Antibody variants against a BNR/Asp-box repeat protein

The surface this antibody covered on its target, a BNR/Asp-box repeat protein from Actinomycetota, was a patch of strands and loops, largely hydrophobic but with several charged side chains. The structures here were computed, and every outcome reflects a prediction rather than a measured affinity.

Target sequence: MTGTSLVFVECALGIVAVDLDGEAVVGFASDARLERPALELALPLVLDADVHGSTVVAVVDRRPPLIVSSDGGGSWREAGGGLPPGRAVAISPQHPDRILFATAERLYLSEDGGRFWRALAPELIDVTRVAWDAGE

Starting antibody Fv: VH: QVQLVQSGAEVKKPGSSVKVSCKASGYTFKFANYHWVRQAPGQGLEWMGIIAPVYNITYYNQRFKGRVTITADESTSTAYMELSSLRSEDTAVYYCARSTKGDYELDYWGQGTLVTVSS VL: DIVMTQTPLSLSVTPGQPASISCRSSQSLVDNDGNNLLHWYLQKPGQSPQLLIYKASNRFSGVPDRFSGSGSGTDFTLKISRVEAEDVGVYYCMQGLNGPLTFGQGTKLEIK

Computed backbone of the complex, before any changes:
């Protein structure tokens, strides 16, 4: 670990940096790139998705708000039971069991590949994208 | 109706500091960014910095080299800009402006505050 | 810093005639969503700047439809289809993509 647990969040007031260890918004990050390769899923209602190896995580416009695949999108399980409607998701490229999920107002973190989720302290405004800092 | 009202004109000596206020009304204060922009006589617009009060984060134009401090007080719906170590070239009209989106269009501006720096 | 360059710096127009102002940026103003983060302001004599156009082509509330914006990437244009006396002032473009936010030098519009 490079001593940073930073994620980037695109929200109503701009792109901000959130420190996961301190669970706080710590600065503006307006030059951050939150793009990922396009992912075509043969599923309706997908709002966002991310991939790492054979793991695919998608935010769906229904409850529960997440689905997870371990076979590159061939089959899916539901995830995030009890979580509010989602907006965005990102898998940590360095630690792929760490998954960040965002609703419009909150961030949630899983450390076990999407099975258990905890809410993070920051309250946000109209979140649209999230990304992990690549260690830089 | 959205309104930004700034404090009155000031005359300052070189080496001193000035603190300009910007009181917001007509919307929820913490759900906007507040920017400071100055305009020297006969010159264009120069962006000084931004605060997001909801997160208590700031970003400053490096041209001011740590002389500018932007703060906000949610209880009074007021943003502040303090400029220290004043020089004659800091003579300008100082504007506050708001943005409510990460696209940073400055949709409403204060009336401006003239700061004159002279011996 | 992103440099914003306006042309012309001064413009004298007969009432009722069109006007066009160019703004160029030293790098692309396209954000993560594909939007062009270029905004136009008018500062009328003795007044604060006021927003005219945001994200290259969207008129702000209350702005007459004789104002239009176009362009993408690094090259942008503000047009006034028929200049009126109330349009006198200095027009500024501004990029909203990267801090520090930066303005063009301004274009002064006068009536002949």

The prefixes H: and L: mark the antibody's heavy and light chains, each numbered sequentially, and target residues have no prefix.

In the starting model, CDR-H2 lay against the target strand from V25 to F28, while CDR-H1 touched L13 and I125. CDR-H3 made a backbone hydrogen bond with A12, and CDR-L1 faced the oppositely charged E10 and R129.

Variant 1. I to V at position H:57 and N to S at position L:32, placed in the starting design, shifted predicted binding sharply for the worse. H:I57 in CDR-H2 had packed along V25, V26, G27 and F28, while L:N32 in CDR-L1 had only brushed the region around E10 and R129. Valine is one carbon smaller and may have covered the strand less well, but the variant could not be placed reliably on the target.

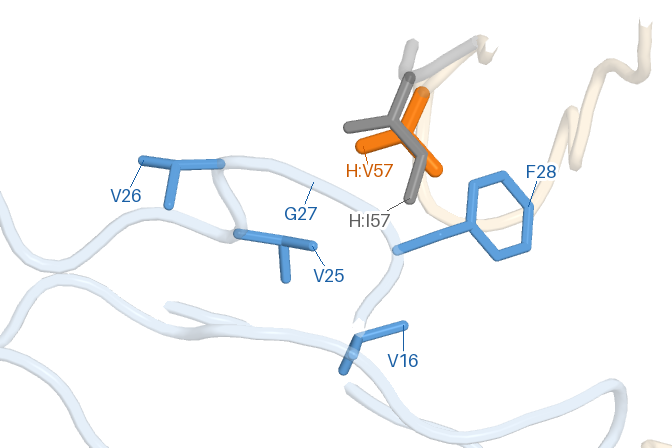
I to V at position H:57 beside target V16 and V25 to F28, with the old side chain gray, the new one orange and target residues blue. Here and below, any dashes link polar atoms that lie close in one sampled model; the text goes by what most predictions agree on, which may be fewer bonds.

Variant 2. For I to F at position H:51 and T to F at position H:100, predicted affinity was greatly diminished versus the start. H:I51 in CDR-H2 had grazed F28, and H:T100 in CDR-H3 had grazed A12 and L13. No dependable binding arrangement emerged, perhaps because one or both rings crowded their loops.

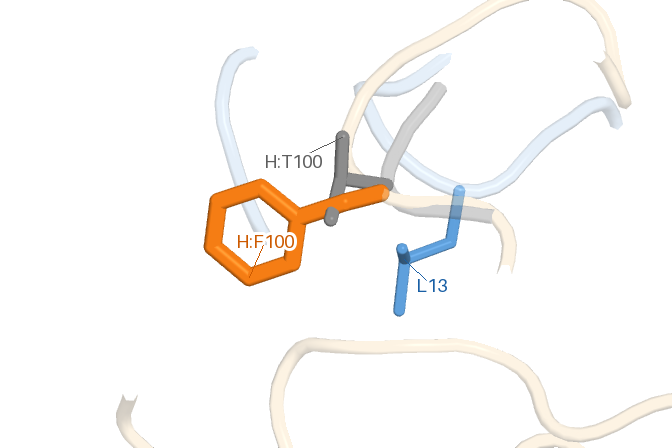
T to F at position H:100 near target L13, overlaid on the earlier design's pose.

Variant 3. F to M at position H:31 was tried with A to Y at position H:52, and modelled binding dropped steeply. H:F31 in CDR-H1 had rested on I125, and H:A52 in CDR-H2 on F28. The new contacts were uncertain. Tyrosine may not have fitted where a methyl group met F28, though losing the ring at H:31 could also have mattered.

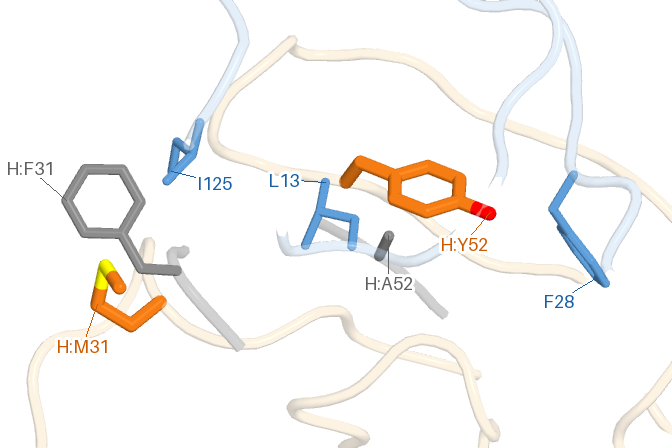
A to Y at position H:52 and F to M at position H:31, with target L13, F28 and I125.

Variant 4. With Y to T at position H:55 and T to I at position H:58 installed in CDR-H2, the antibody was predicted to be a far inferior binder. H:Y55 had packed against V16, V25 and L124, whereas H:T58 had hardly reached F28. The model settled on no clear pose, and a short threonine probably could not span the same hydrophobic residues.

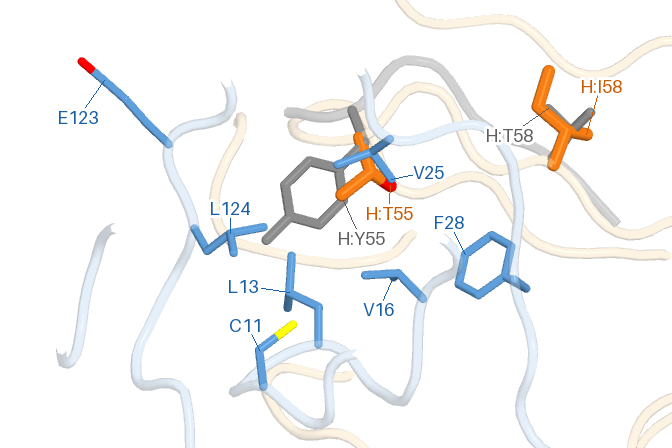
Y to T at position H:55 and T to I at position H:58, overlaid on the earlier pose near target V16, V25, F28 and L124.

Variant 5. V to L at position H:54 and I to V at position H:57 gave a large unfavorable shift in computed binding. H:V54 had lightly touched L13 and I125, and neither new side chain could be located with confidence. This second setback involving valine at H:57 cast suspicion on it, although both came with another substitution.

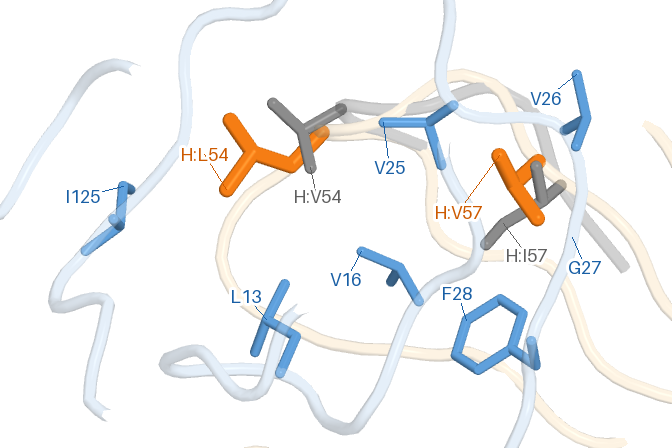
I to V at position H:57 and V to L at position H:54, with target L13, V25 to F28 and I125.

Variant 6. After Y to A at position H:55 and I to V at position H:57, expected affinity stood far below that of the start, still the best design so far. Both substitutions trimmed side chains that had met V25 and its neighbors. Lost hydrophobic coverage was a plausible cause, though there was no trustworthy complex to inspect.

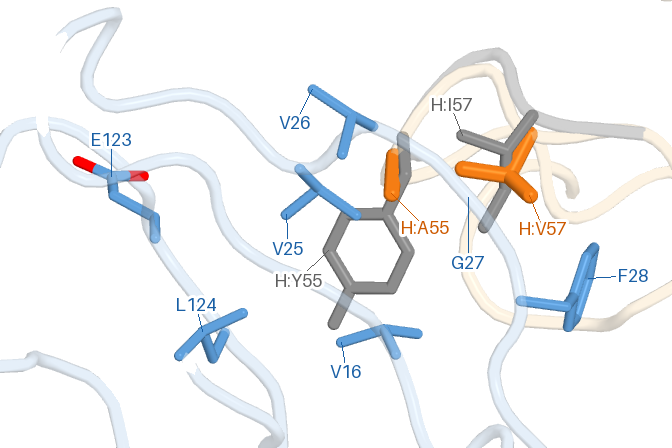
Y to A at position H:55 and I to V at position H:57, overlaid on the earlier pose near target V16, V25 to F28 and L124.

Variant 7. F to Y at position H:31 was tried with D to N at position L:33, and binding rose, according to the model. H:Y31 packed on I125 just as phenylalanine had. In CDR-L1, L:D33 had formed a salt bridge with R129 while sitting close to the like-charged E10, and neutral L:N33 hydrogen-bonded to both. Relief of that repulsion may have outweighed the lost salt bridge, although the tyrosine could have contributed. Both substitutions were carried forward.

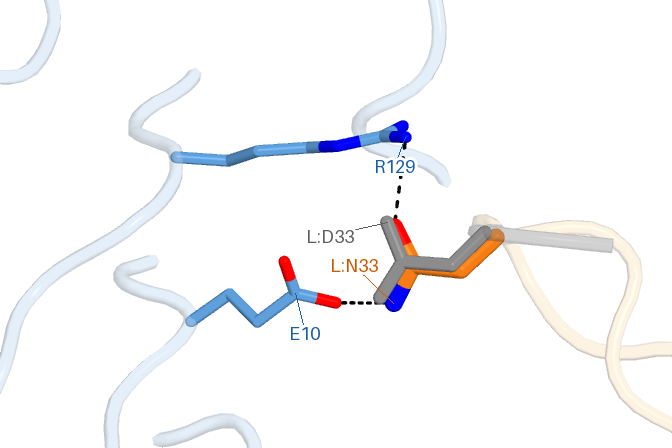
D to N at position L:33, with target E10 and R129.

Variant 8. With T to W at position H:58 and N to I at position L:33, the antibody was expected to bind far less well than variant 7. Tryptophan only skimmed F28, as threonine had. L:I33 lost the hydrogen bonds to E10 and R129 and made just glancing contact with E35 and R129, suggesting that a hydrocarbon was poorly suited to these charged neighbors.

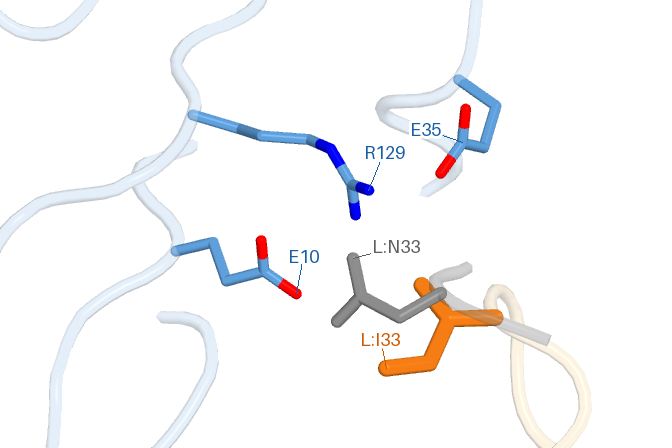
N to I at position L:33, with target E10, E35 and R129.

Variant 9. Y to I at position H:104 and N to Y at position L:33, placed in the best design so far, shifted predicted binding strongly downward. H:Y104 in CDR-H3 had made light contact with L13, G14, I15, F28 and S30. The new pose was unreliable, but tyrosine at L:33 may have been too long to reproduce asparagine's bonds to E10 and R129.

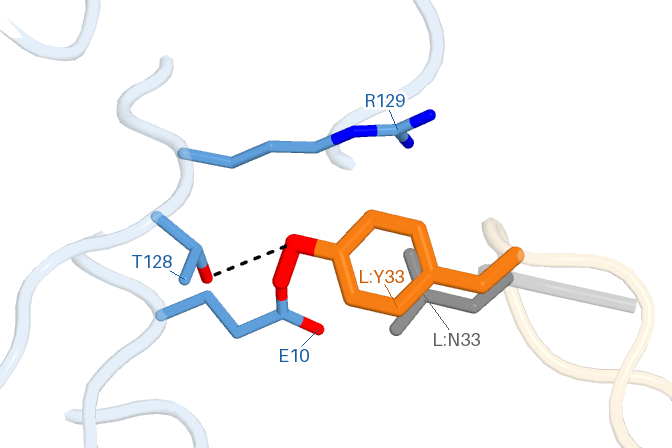
N to Y at position L:33, with target E10, T128 and R129.

Variant 10. For K to W at position H:101 and N to M at position L:33, computed affinity was much diminished versus variant 7. H:K101 in CDR-H3 had scarcely touched A12 and L13, so its contacts explained little, and the variant's placement was uncertain. Methionine lacks the amide that had linked L:33 to E10 and R129, a possible part of the cost.

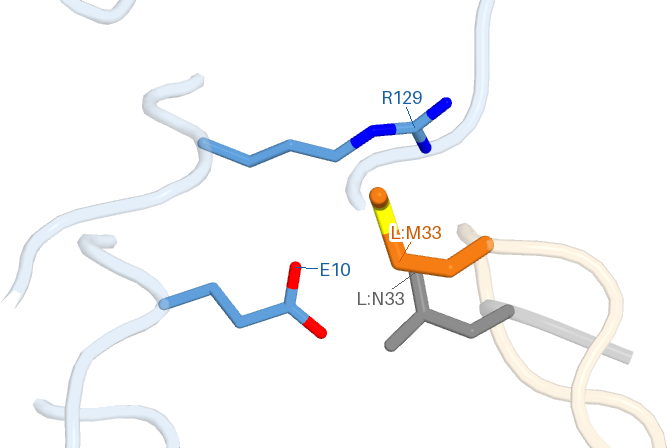
N to M at position L:33, with target E10 and R129.

Variant 11. A to V at position H:32 and N to F at position H:33 were tried in CDR-H1, and modelled binding fell sharply. H:A32 had only brushed L13, but H:N33 had packed against it and hydrogen-bonded to its backbone. No convincing complex resulted. A phenylalanine side chain cannot make that bond, and the two larger residues may also have crowded L13.

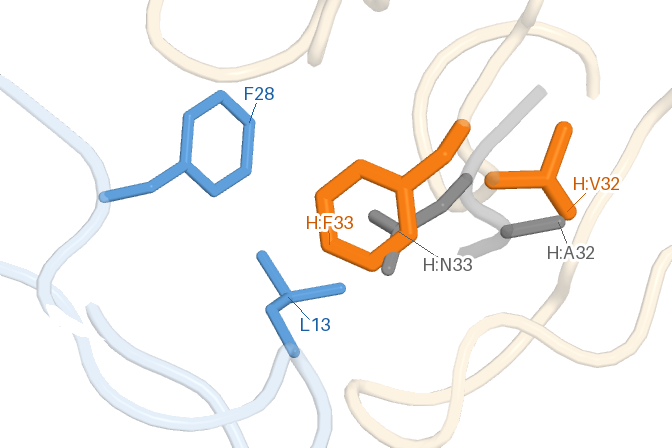
N to F at position H:33 and A to V at position H:32, with target L13 and F28.

Variant 12. With Y to F at position H:55 and I to Y at position H:57 installed, the prediction was for a much poorer binder. In variant 7, H:Y55 had packed on C11, V16, V25 and L124, and H:I57 along V25 to F28. The missing hydroxyl or the extra bulk against the strand could have been responsible, but the new geometry was too uncertain to tell.

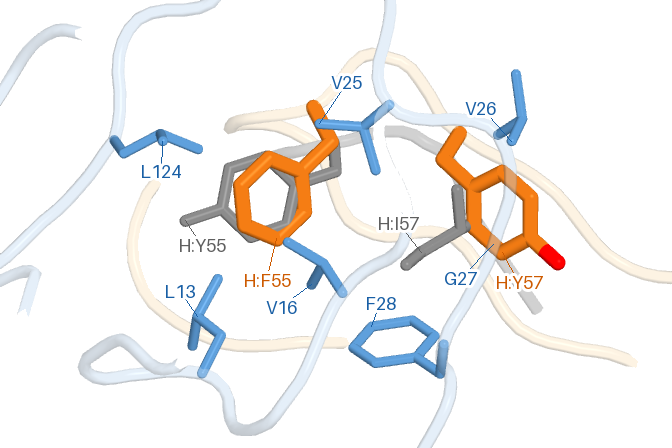
Y to F at position H:55 and I to Y at position H:57, with target V16, V25 to F28 and L124.

Variant 13. E to A at position H:105 and G to F at position L:99, placed in the best design so far, shifted predicted binding favorably. In CDR-L3, L:G99 had barely reached S30, whereas L:F99 packed on F28 and S30 and made a backbone hydrogen bond to S30. Neither residue at H:105 in CDR-H3 held a steady target contact, so the ring was the likelier contributor, though an indirect effect of alanine remained possible. Elsewhere, H:Y104 gained a hydrogen bond to the L13 backbone and L:N32 gained packing on R129. H:Y55 gained a hydrogen bond to the E123 backbone while losing its packing on V16 and L124. Both substitutions were kept.

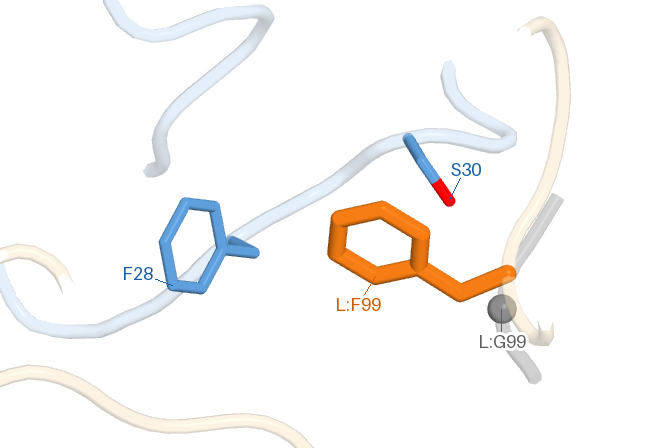
G to F at position L:99, with target F28 and S30.

Variant 14. After G to D at position H:102 and N to K at position L:32, predicted affinity was diminished versus variant 13. H:D102 in CDR-H3 kept the backbone bond with A12 and packed on G14, but brought a negative charge near E10. L:K32 packed on E10 and I15 and kept a backbone hydrogen bond to R129, yet lost asparagine's hydrogen bonds to E10 and the L34 backbone, along with its packing on L34 and R129. H:Y104 also lost its bond to L13. Repulsion and missing hydrogen bonds probably outweighed the new packing.

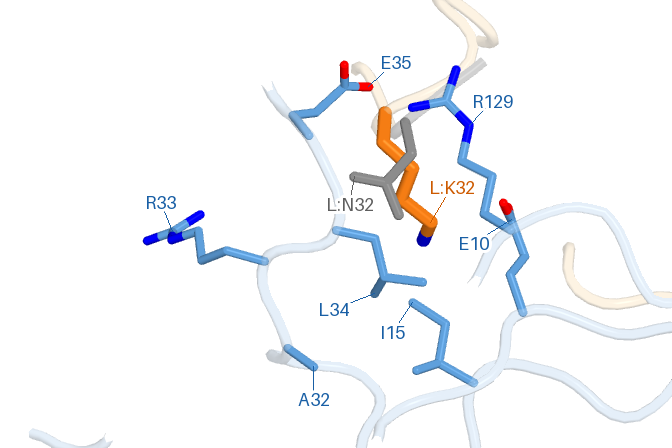
N to K at position L:32, with target E10, I15, L34 and R129.

Variant 15. I to F at position H:57 was tried with K to I at position H:101, and computed binding dropped far below that of variant 13. H:I57 had lain along V25 to F28, while H:K101 had merely grazed A12. No reliable pose was found. Valine, tyrosine and phenylalanine at H:57 had all accompanied large predicted losses, hinting at a close fit for isoleucine, though none was tested alone.

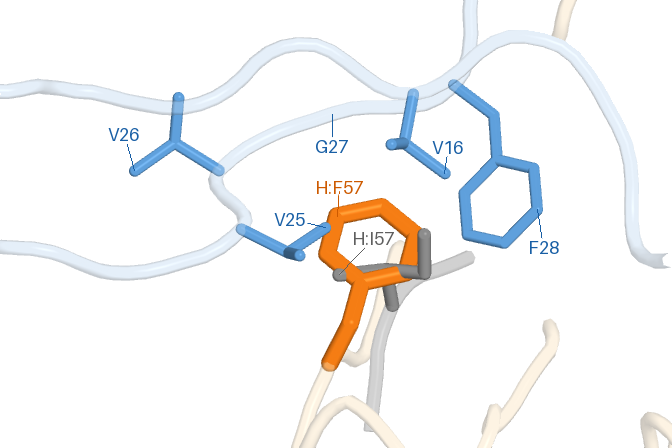
I to F at position H:57, with target V16 and V25 to F28.

Variant 13 was the best design overall, with a confidently modelled interface and predicted binding far better than at the start. It carried F to Y at position H:31, E to A at position H:105, D to N at position L:33 and G to F at position L:99.

Final design: VH: QVQLVQSGAEVKKPGSSVKVSCKASGYTFKYANYHWVRQAPGQGLEWMGIIAPVYNITYYNQRFKGRVTITADESTSTAYMELSSLRSEDTAVYYCARSTKGDYALDYWGQGTLVTVSS VL: DIVMTQTPLSLSVTPGQPASISCRSSQSLVDNNGNNLLHWYLQKPGQSPQLLIYKASNRFSGVPDRFSGSGSGTDFTLKISRVEAEDVGVYYCMQGLNFPLTFGQGTKLEIK

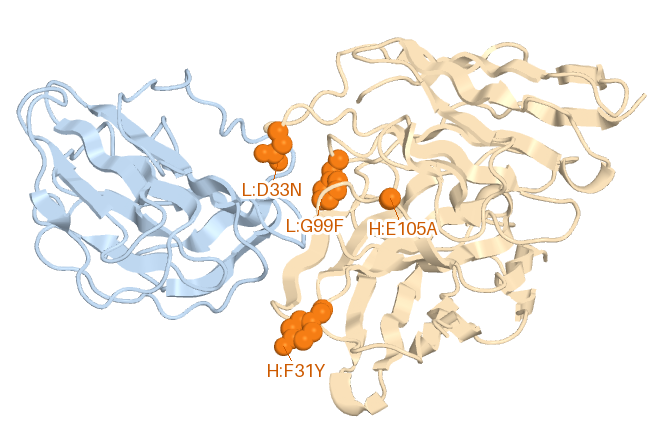
The whole final complex, with the target pale blue, the binder pale orange and side chains that differ from the start as orange spheres.

Substitutions always came in pairs, so preferences at single positions are inferences. Over the target strand from V25 to F28, the predictions favored closely fitted hydrophobic cover: isoleucine at H:57, a small alanine at H:52 and phenylalanine at L:99, alongside the unvaried H:I50. They also favored tyrosine at H:55, reaching L13, V25 and the E123 backbone, and an aromatic ring at H:31 against I125.

Elsewhere they favored uncharged hydrogen-bonding partners. H:N33, H:G102 and H:Y104 held the backbone of A12 and L13, while asparagines at L:32 and L:33 engaged both E10 and R129. The predictions argued against negative charge near E10, hydrophobic or aromatic residues at L:33, shrinking H:55, resizing H:57, and bulky rings at H:33, H:52 or H:100.